An antibody Fv against a Rhizobium LuxR-related regulator

The starting design was an antibody Fv whose heavy chain (HC) and light chain (LC) sat across loops and helices of a LuxR C-terminal-related transcriptional regulator from Rhizobium. All structures and changes in binding described here were computed, and none was checked by experiment.

Target sequence: MSAEVWTKKDFDELLRMWIDGKTTVQIAEELGRTPRAVSTKGSRLGLFSLTQQELAEPGVAVRTCLNPVNPHPFVSAGKWNRTCITCKQTQIFQAA

Starting design: VH: QVQLQQSGPGLVKPSGTLSLTCAVSGASSLEYYGWSWVRQSPGRGLEWIGGIFEDGDSDYSPSLKSRVTMSVDQPKNQFSLHLTSVTAADTAVYYCARYDLGFDYWGQGTLVTVSS VL: DIQLTQSPSSLSVSVGDRVTITCRASQAVGNALAWYQQKPGKAPKLLLYAADNLESGVPSRFSGSGSGTDFTLTISSLQPEDFATYYCQHSRNGIFFGGGTKVEIK

Modelled complex:
Amino acid sequence: MSAEVWTKKDFDELLRMWIDGKTTVQIAEELGRTPRAVSTKGSRLGLFSLTQQELAEPGVAVRTCLNPVNPHPFVSAGKWNRTCITCKQTQIFQAA
Amino acid sequence: QVQLQQSGPGLVKPSGTLSLTCAVSGASSLEYYGWSWVRQSPGRGLEWIGGIFEDGDSDYSPSLKSRVTMSVDQPKNQFSLHLTSVTAADTAVYYCARYDLGFDYWGQGTLVTVSS
Amino acid sequence: DIQLTQSPSSLSVSVGDRVTITCRASQAVGNALAWYQQKPGKAPKLLLYAADNLESGVPSRFSGSGSGTDFTLTISSLQPEDFATYYCQHSRNGIFFGGGTKVEIK
């Protein structure tokens, strides 16, 4: 399995398997990745800052943060959460 | 600095249509944010009416969904609210607001009175 | 719909008091919760977003805590300008506001 760039499908599967209670080791096996890669991507998504019950609620999904300088995937709590916390705090896309 | 300026009539007859427009200045476009209307009356507190994104994708409060539409005019940096079949219960102060993990910029508010 | 219940509905406090306001969601909202201050005749002002992140320009005496269903806004030492009504708001599965908490200075 290639250790190449993670796709939207890979992030969606990571979220789904995590909600289902799979460990990072089990997810790594399914995705053809290392457990460290899964843990790093999960952390960068903000996956571990929410409980699995919270992640399973309607409207939760991996979305692209709308930072025009650096669009990136994150776990969004709902349709109206289109920017991750870090990007709001830096206000990068508010620059003229 | 981003500023939201509201316009529209403050008096609407029962069964008529409430129409408000919010003009956004201090930003080059409406991209990247959600744009909402929120109203407030003594009996109801703050109530989100709905919102719209720059591409026209919209979402409305379930309690108002059958009577509300919103539109966006990207060239003018404006978005609008239309609420039909109004009654006295729709009398409130109406705010437009920008959404980014919270409503960080608000218009000044428009008192809309529904009266014969 | 996920309802937000604020408590207390009102309180009378003195300058210098530590003030705690709670917001409880009927279902988990994760950290998708914001707090607002509103003074008479003015639009609400965002204080905190994502439960515990302070909005730019908001004094550090304001802080937030909680996740899931139970959230708290704390004012560490109340100032005269802090009398206002405070609202919580979640953005999980739609956008909804709490009923508000009126903070009055004795």

Numbering runs sequentially along each chain. The target's W80 lay among HC W48, F53, D59 and Y99 and LC I95. Target K79 formed a salt bridge with HC D57, while target K88 paired with HC D100, HC D104 and LC E55. Elsewhere, HC Y32 and Y33 met the target's nonpolar L66, P68 and F93, and the light chain reached target E54 and A77.

The first mutant, LC R92→M, was predicted to be a better binder of the target than the starting design. In CDR-L3, arginine had hydrogen-bonded to the backbone of target E54 and rested on A77. Methionine gave up that bond and lay against target E57 and A77, suggesting that a flexible, uncharged side chain suited this surface. The substitution was kept.

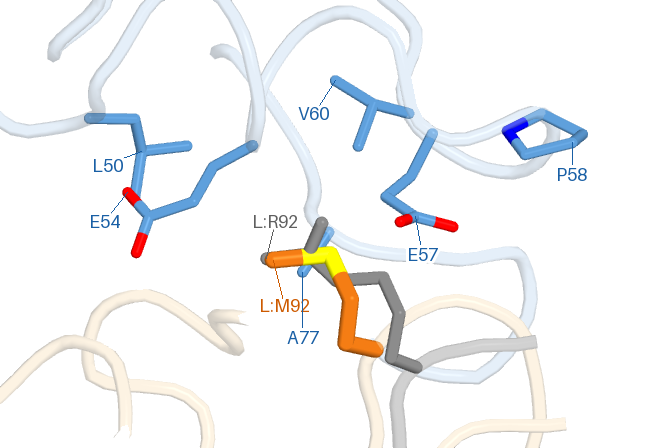
LC R92→M near target E54, E57 and A77, with the old side chain gray, the new one orange and target residues blue. Each close-up shows one of several predicted models, with close polar atoms joined by dashes; the text goes by what most predictions agree on, which may be fewer bonds.

The computed effect of HC Y32→L with LC G30→M was favorable for binding. In CDR-H1, leucine only grazed target L66, where tyrosine had covered L66, P68 and F93. In CDR-L1, methionine replaced glycine's backbone hydrogen bond to target E54 with packing against L50, E54 and A77. HC D55 also gained a salt bridge to target R82. The added nonpolar contact may have helped, though neither substitution was isolated. Both were carried forward.

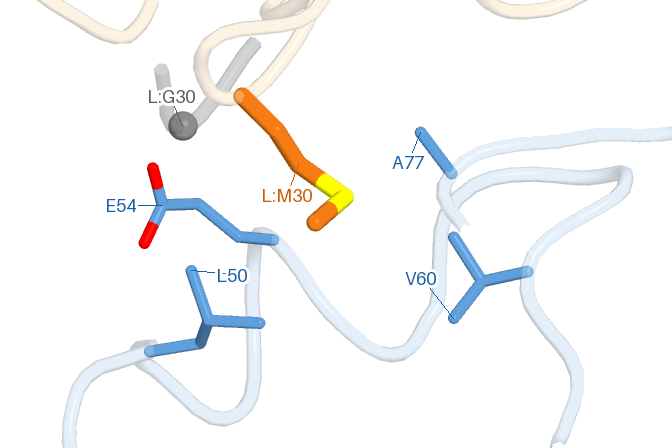
LC G30→M beside target L50, E54, V60 and A77.

In predicted binding, the HC G34→R mutant was severely impaired and was discarded. This CDR-H1 glycine had scarcely reached target W80. Arginine pressed against the ring but brought its positive charge close to target R82. The salt bridges from HC D55 and D57 and the backbone bond from HC S58 disappeared, although HC D59 now paired with target K79. Repulsion and crowding probably outweighed the new contacts.

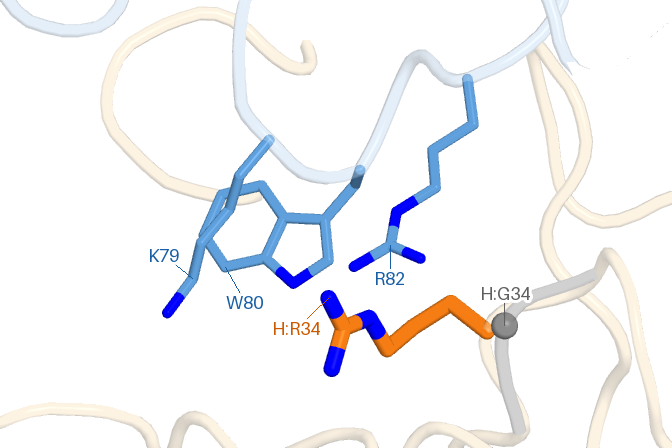
HC G34→R with target K79, W80 and R82.

The sequence containing HC Y33→F and HC F53→W was predicted to bind more tightly than the best design so far. Phenylalanine 33 kept the contact with target F93 and added A96, whose backbone gained a hydrogen bond from HC R98. In CDR-H2, tryptophan lay against target W80 and R82, where phenylalanine had also met K79. Either ring may have fitted better, and both were retained.

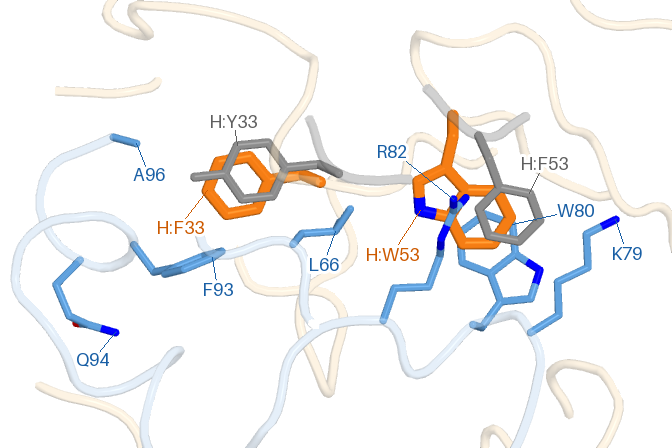
HC Y33→F and F53→W among target K79, W80, R82, F93 and A96.

As for HC Y99→F with HC L101→Y, both in CDR-H3, the Fv ended up with better predicted binding. Position 99 stayed against target W80. At 101, leucine had touched target I85 and K88; tyrosine extended this to T83 and C84 and hydrogen-bonded to N81 and the backbone of T83 and I85. A ring bearing a hydroxyl can pack and bond at once, which plausibly offset losses that included the salt bridge from HC D104 to target K88. The pair joined the best design so far.

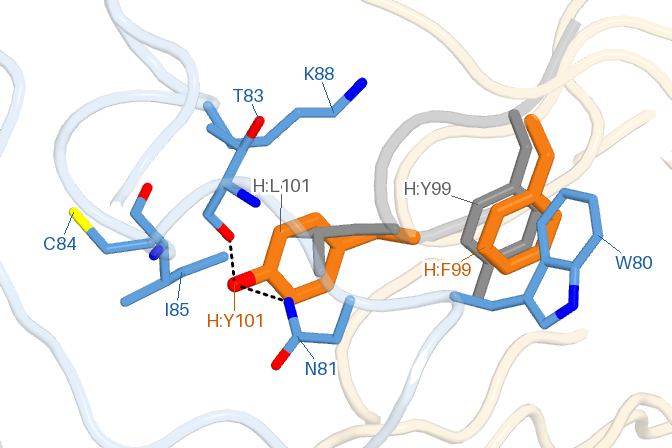
HC Y99→F and L101→Y with target W80, N81, T83, C84, I85 and K88.

Versus the best design so far, HC L32→Y with LC M92→R was predicted to bind far worse, and neither reversion was kept. Tyrosine added target L66 to leucine's contacts with P68 and F93. Arginine retained methionine's packing and bonded to the backbone of target E57, P58 and A77, while LC A28 lost touch with target Q53 and E54. These contacts did not readily explain so large a decline, but its direction matched the earlier preference for methionine.

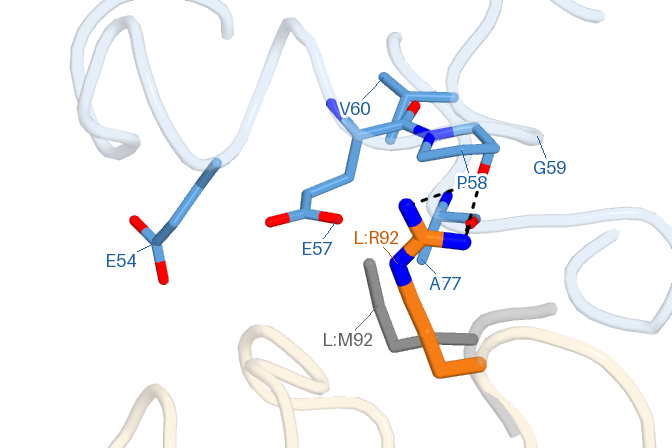
LC M92→R near target E54, E57, P58 and A77.

The mutant carrying HC L32→Q and HC D100→Y was modelled as a much poorer binder than the best design so far and was set aside. Glutamine still met target P68 and F93 and added L66, but HC F33 lost its contact with target F93. Tyrosine 100 lay against target T83 and K88 without aspartate's salt bridge or backbone hydrogen bond to K88. Losing that charge pair, placing an amide on a nonpolar patch, or both could have been responsible.

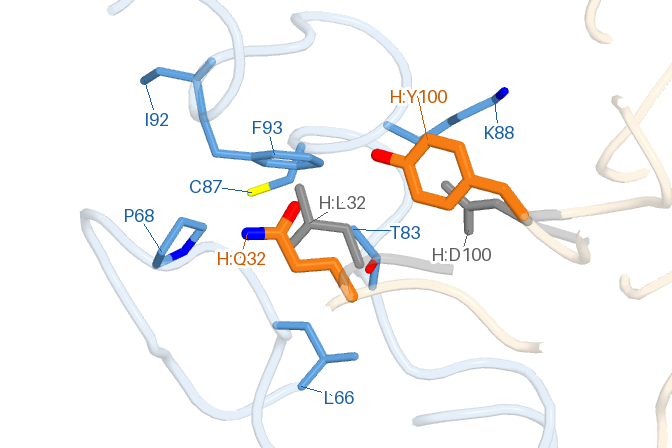
HC L32→Q and D100→Y with target L66, P68, T83, K88 and F93.

The predicted effect of HC L32→Y with HC W53→F was neutral, so the design stayed as it was. Tyrosine exchanged target P68 for L66 and kept F93, while phenylalanine met target K79, W80 and R82 as tryptophan had. Among other shifts, HC E54 replaced HC D57 as the partner of target R82. The original rings seemed acceptable together, although opposing effects could have cancelled.

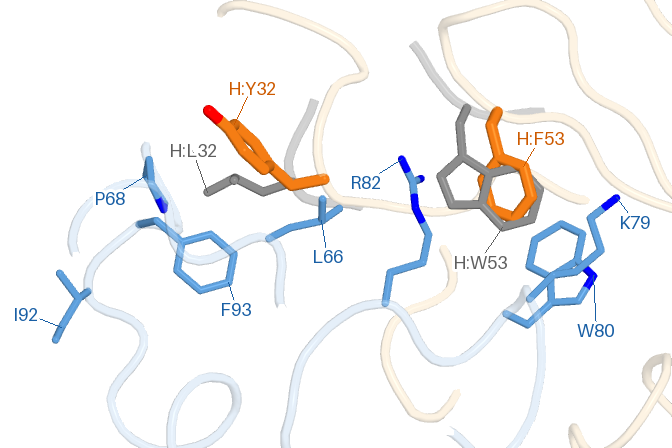
HC L32→Y and W53→F with target L66, P68, K79, W80, R82 and F93.

In computed binding, the mutant with HC D57→S and LC V29→L was essentially unchanged, and it was not adopted. In CDR-H2, serine hydrogen-bonded to target R82 in place of aspartate's salt bridges to K79 and R82. HC D59 then paired with target K79, perhaps compensating. In CDR-L1, valine and leucine alike only brushed target E54.

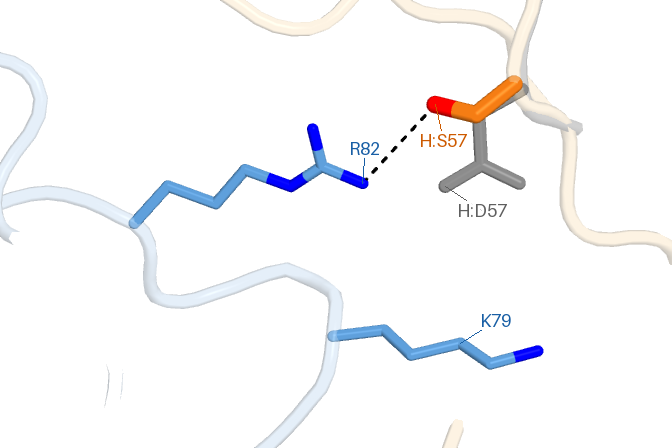
HC D57→S beside target K79 and R82.

The sequence containing HC W53→F and HC F99→L was expected to bind far more loosely and was dropped. Both positions kept their target partners, including W80, but HC L32 lost target P68, HC F33 lost target F93, and target R82 again switched from HC D57 to HC E54. Since phenylalanine 53 had been tolerated in another pairing, the missing ring at 99 was the likelier cause, though it was not tested alone.

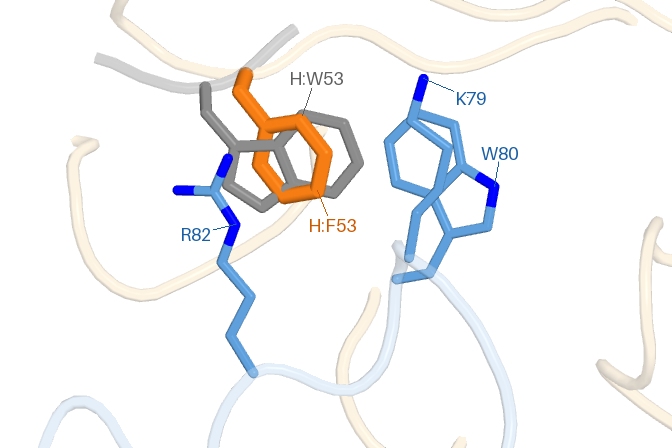
HC W53→F with target K79, W80 and R82.

As for HC Y101→G with LC V29→I, predicted binding ended up much worse, and the pair was rejected. Glycine lost the tyrosine's hydrogen bonds and packing around target N81, T83, C84 and I85, leaving a faint touch on K88. Isoleucine lost only valine's marginal contact with target E54. LC Y49 and A50 regained contacts with target Q89 and I85, apparently too little to replace the tyrosine.

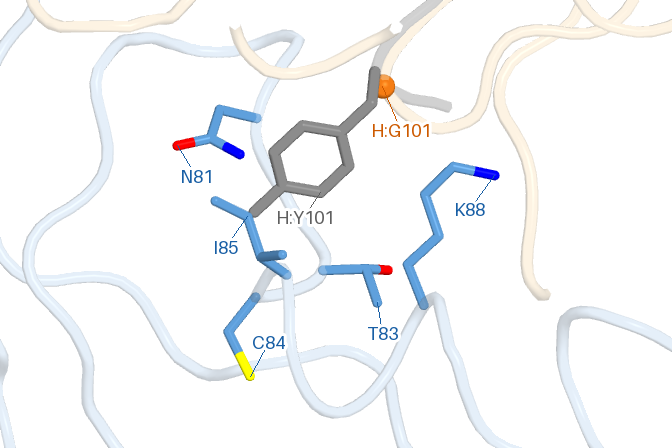
HC Y101→G with target N81, T83, C84, I85 and K88.

Versus the best design so far, HC L32→T was computed to bind far worse and was not kept. Leucine had rested on target P68 and F93, whereas threonine merely skimmed L66 and F93. Made alone, this substitution suggested that a short, partly polar side chain could not adequately cover the nonpolar patch.

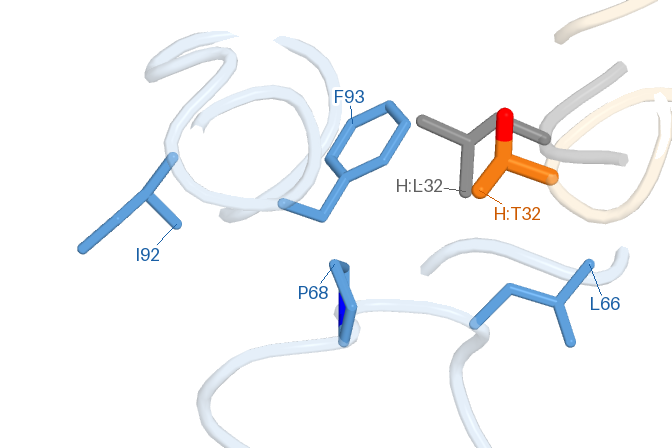
HC L32→T near target L66, P68, I92 and F93.

The HC D59→E mutant was predicted to be about as good a binder as the best design so far, and aspartate stayed. Either acid at this CDR-H2 position lay against target K79 and W80 and hydrogen-bonded to W80. The site apparently had room for an extra methylene group with the carboxylate preserved.

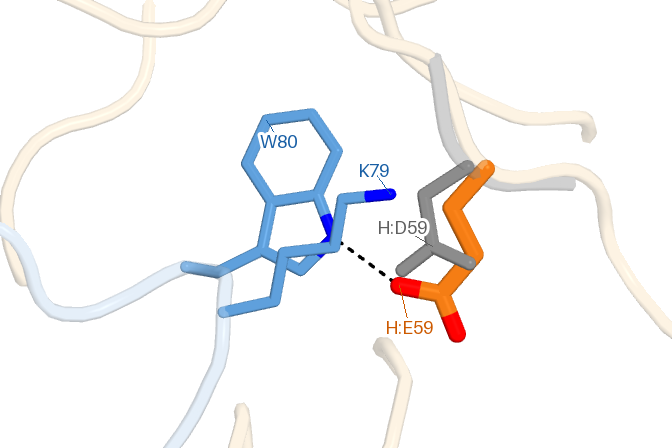
HC D59→E beside target K79 and W80.

The modelled effect of HC D104→N with LC N93→G was unfavorable for binding, and neither was retained. At 104 in CDR-H3, both acid and amide hardly reached target K88. In CDR-L3, glycine traded a glancing contact with target P58 for a hydrogen bond between its backbone and that of target A77. HC D100, however, lost its backbone bond to target K88. Less negative charge near that lysine, or a floppier light-chain loop, might explain the decline.

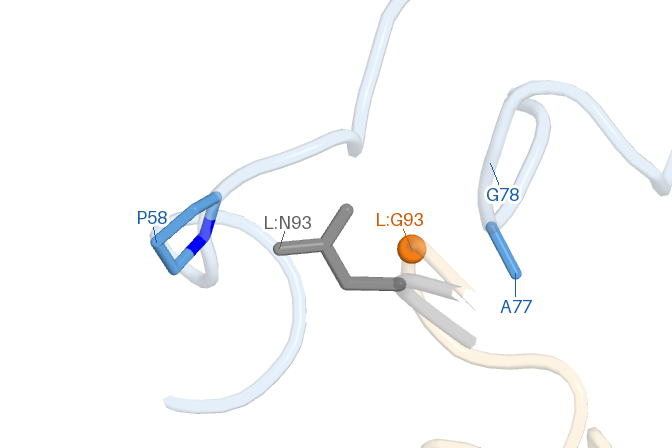
LC N93→G near target P58, A77 and G78.

In predicted binding, the mutant with HC D59→F and HC F99→N was greatly impaired and went no further. Phenylalanine 59 still touched target K79 and W80 but lacked aspartate's hydrogen bond to the tryptophan. Asparagine 99 made little contact with target W80, and HC D100 lost its backbone bond to target K88. Each substitution removed something from around the tryptophan, so either could have contributed.

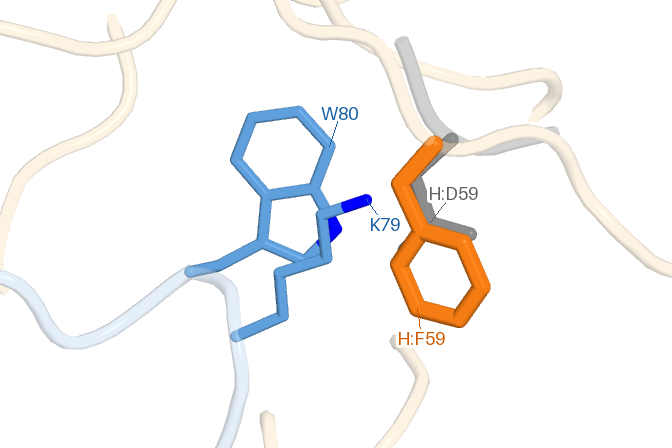
HC D59→F with target K79 and W80.

The sequence containing LC M30→Y and LC N31→L, both in CDR-L1, was predicted to bind more loosely and was passed over. Tyrosine kept methionine's contacts with target L50 and E54 but lost A77. Leucine settled against target L50, where asparagine had only grazed I85, and LC A28 gained a backbone bond to target E57. A rigid ring may have followed this surface less well than methionine, but the contacts left the cause uncertain.

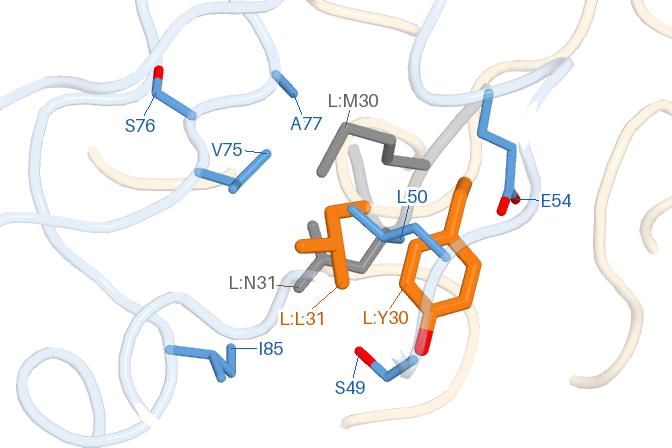
LC M30→Y and N31→L among target L50, E54, A77 and I85.

The best design overall combined HC Y32→L, Y33→F, F53→W, Y99→F and L101→Y with LC G30→M and R92→M. It was predicted to bind far better than the start, and its interface was modelled with confidence.

Final design: VH: QVQLQQSGPGLVKPSGTLSLTCAVSGASSLELFGWSWVRQSPGRGLEWIGGIWEDGDSDYSPSLKSRVTMSVDQPKNQFSLHLTSVTAADTAVYYCARFDYGFDYWGQGTLVTVSS VL: DIQLTQSPSSLSVSVGDRVTITCRASQAVMNALAWYQQKPGKAPKLLLYAADNLESGVPSRFSGSGSGTDFTLTISSLQPEDFATYYCQHSMNGIFFGGGTKVEIK

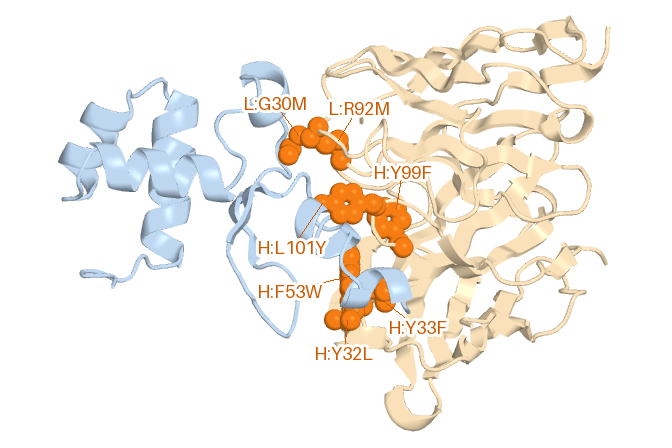
The whole final complex, with the target pale blue, the Fv pale orange and side chains that differ from the start as orange spheres.

Against this target, the predictions favored enclosing W80 with aromatic side chains at HC 48, 53 and 99, alongside LC I95 and a hydrogen-bonding acid of either length at HC 59. They favored designs with HC D100 paired to target K88 and HC Y101 packing and bonding around target N81 to I85. The target's P68 and F93 were best met by sizeable hydrophobic residues at HC 32 and 33, and the surface around target A77 by methionines at LC 30 and 92. Most of these preferences were inferred from paired substitutions. The clearest things to avoid, each tested alone, were arginine at HC 34 near target R82, threonine at HC 32, and arginine in place of methionine at LC 92.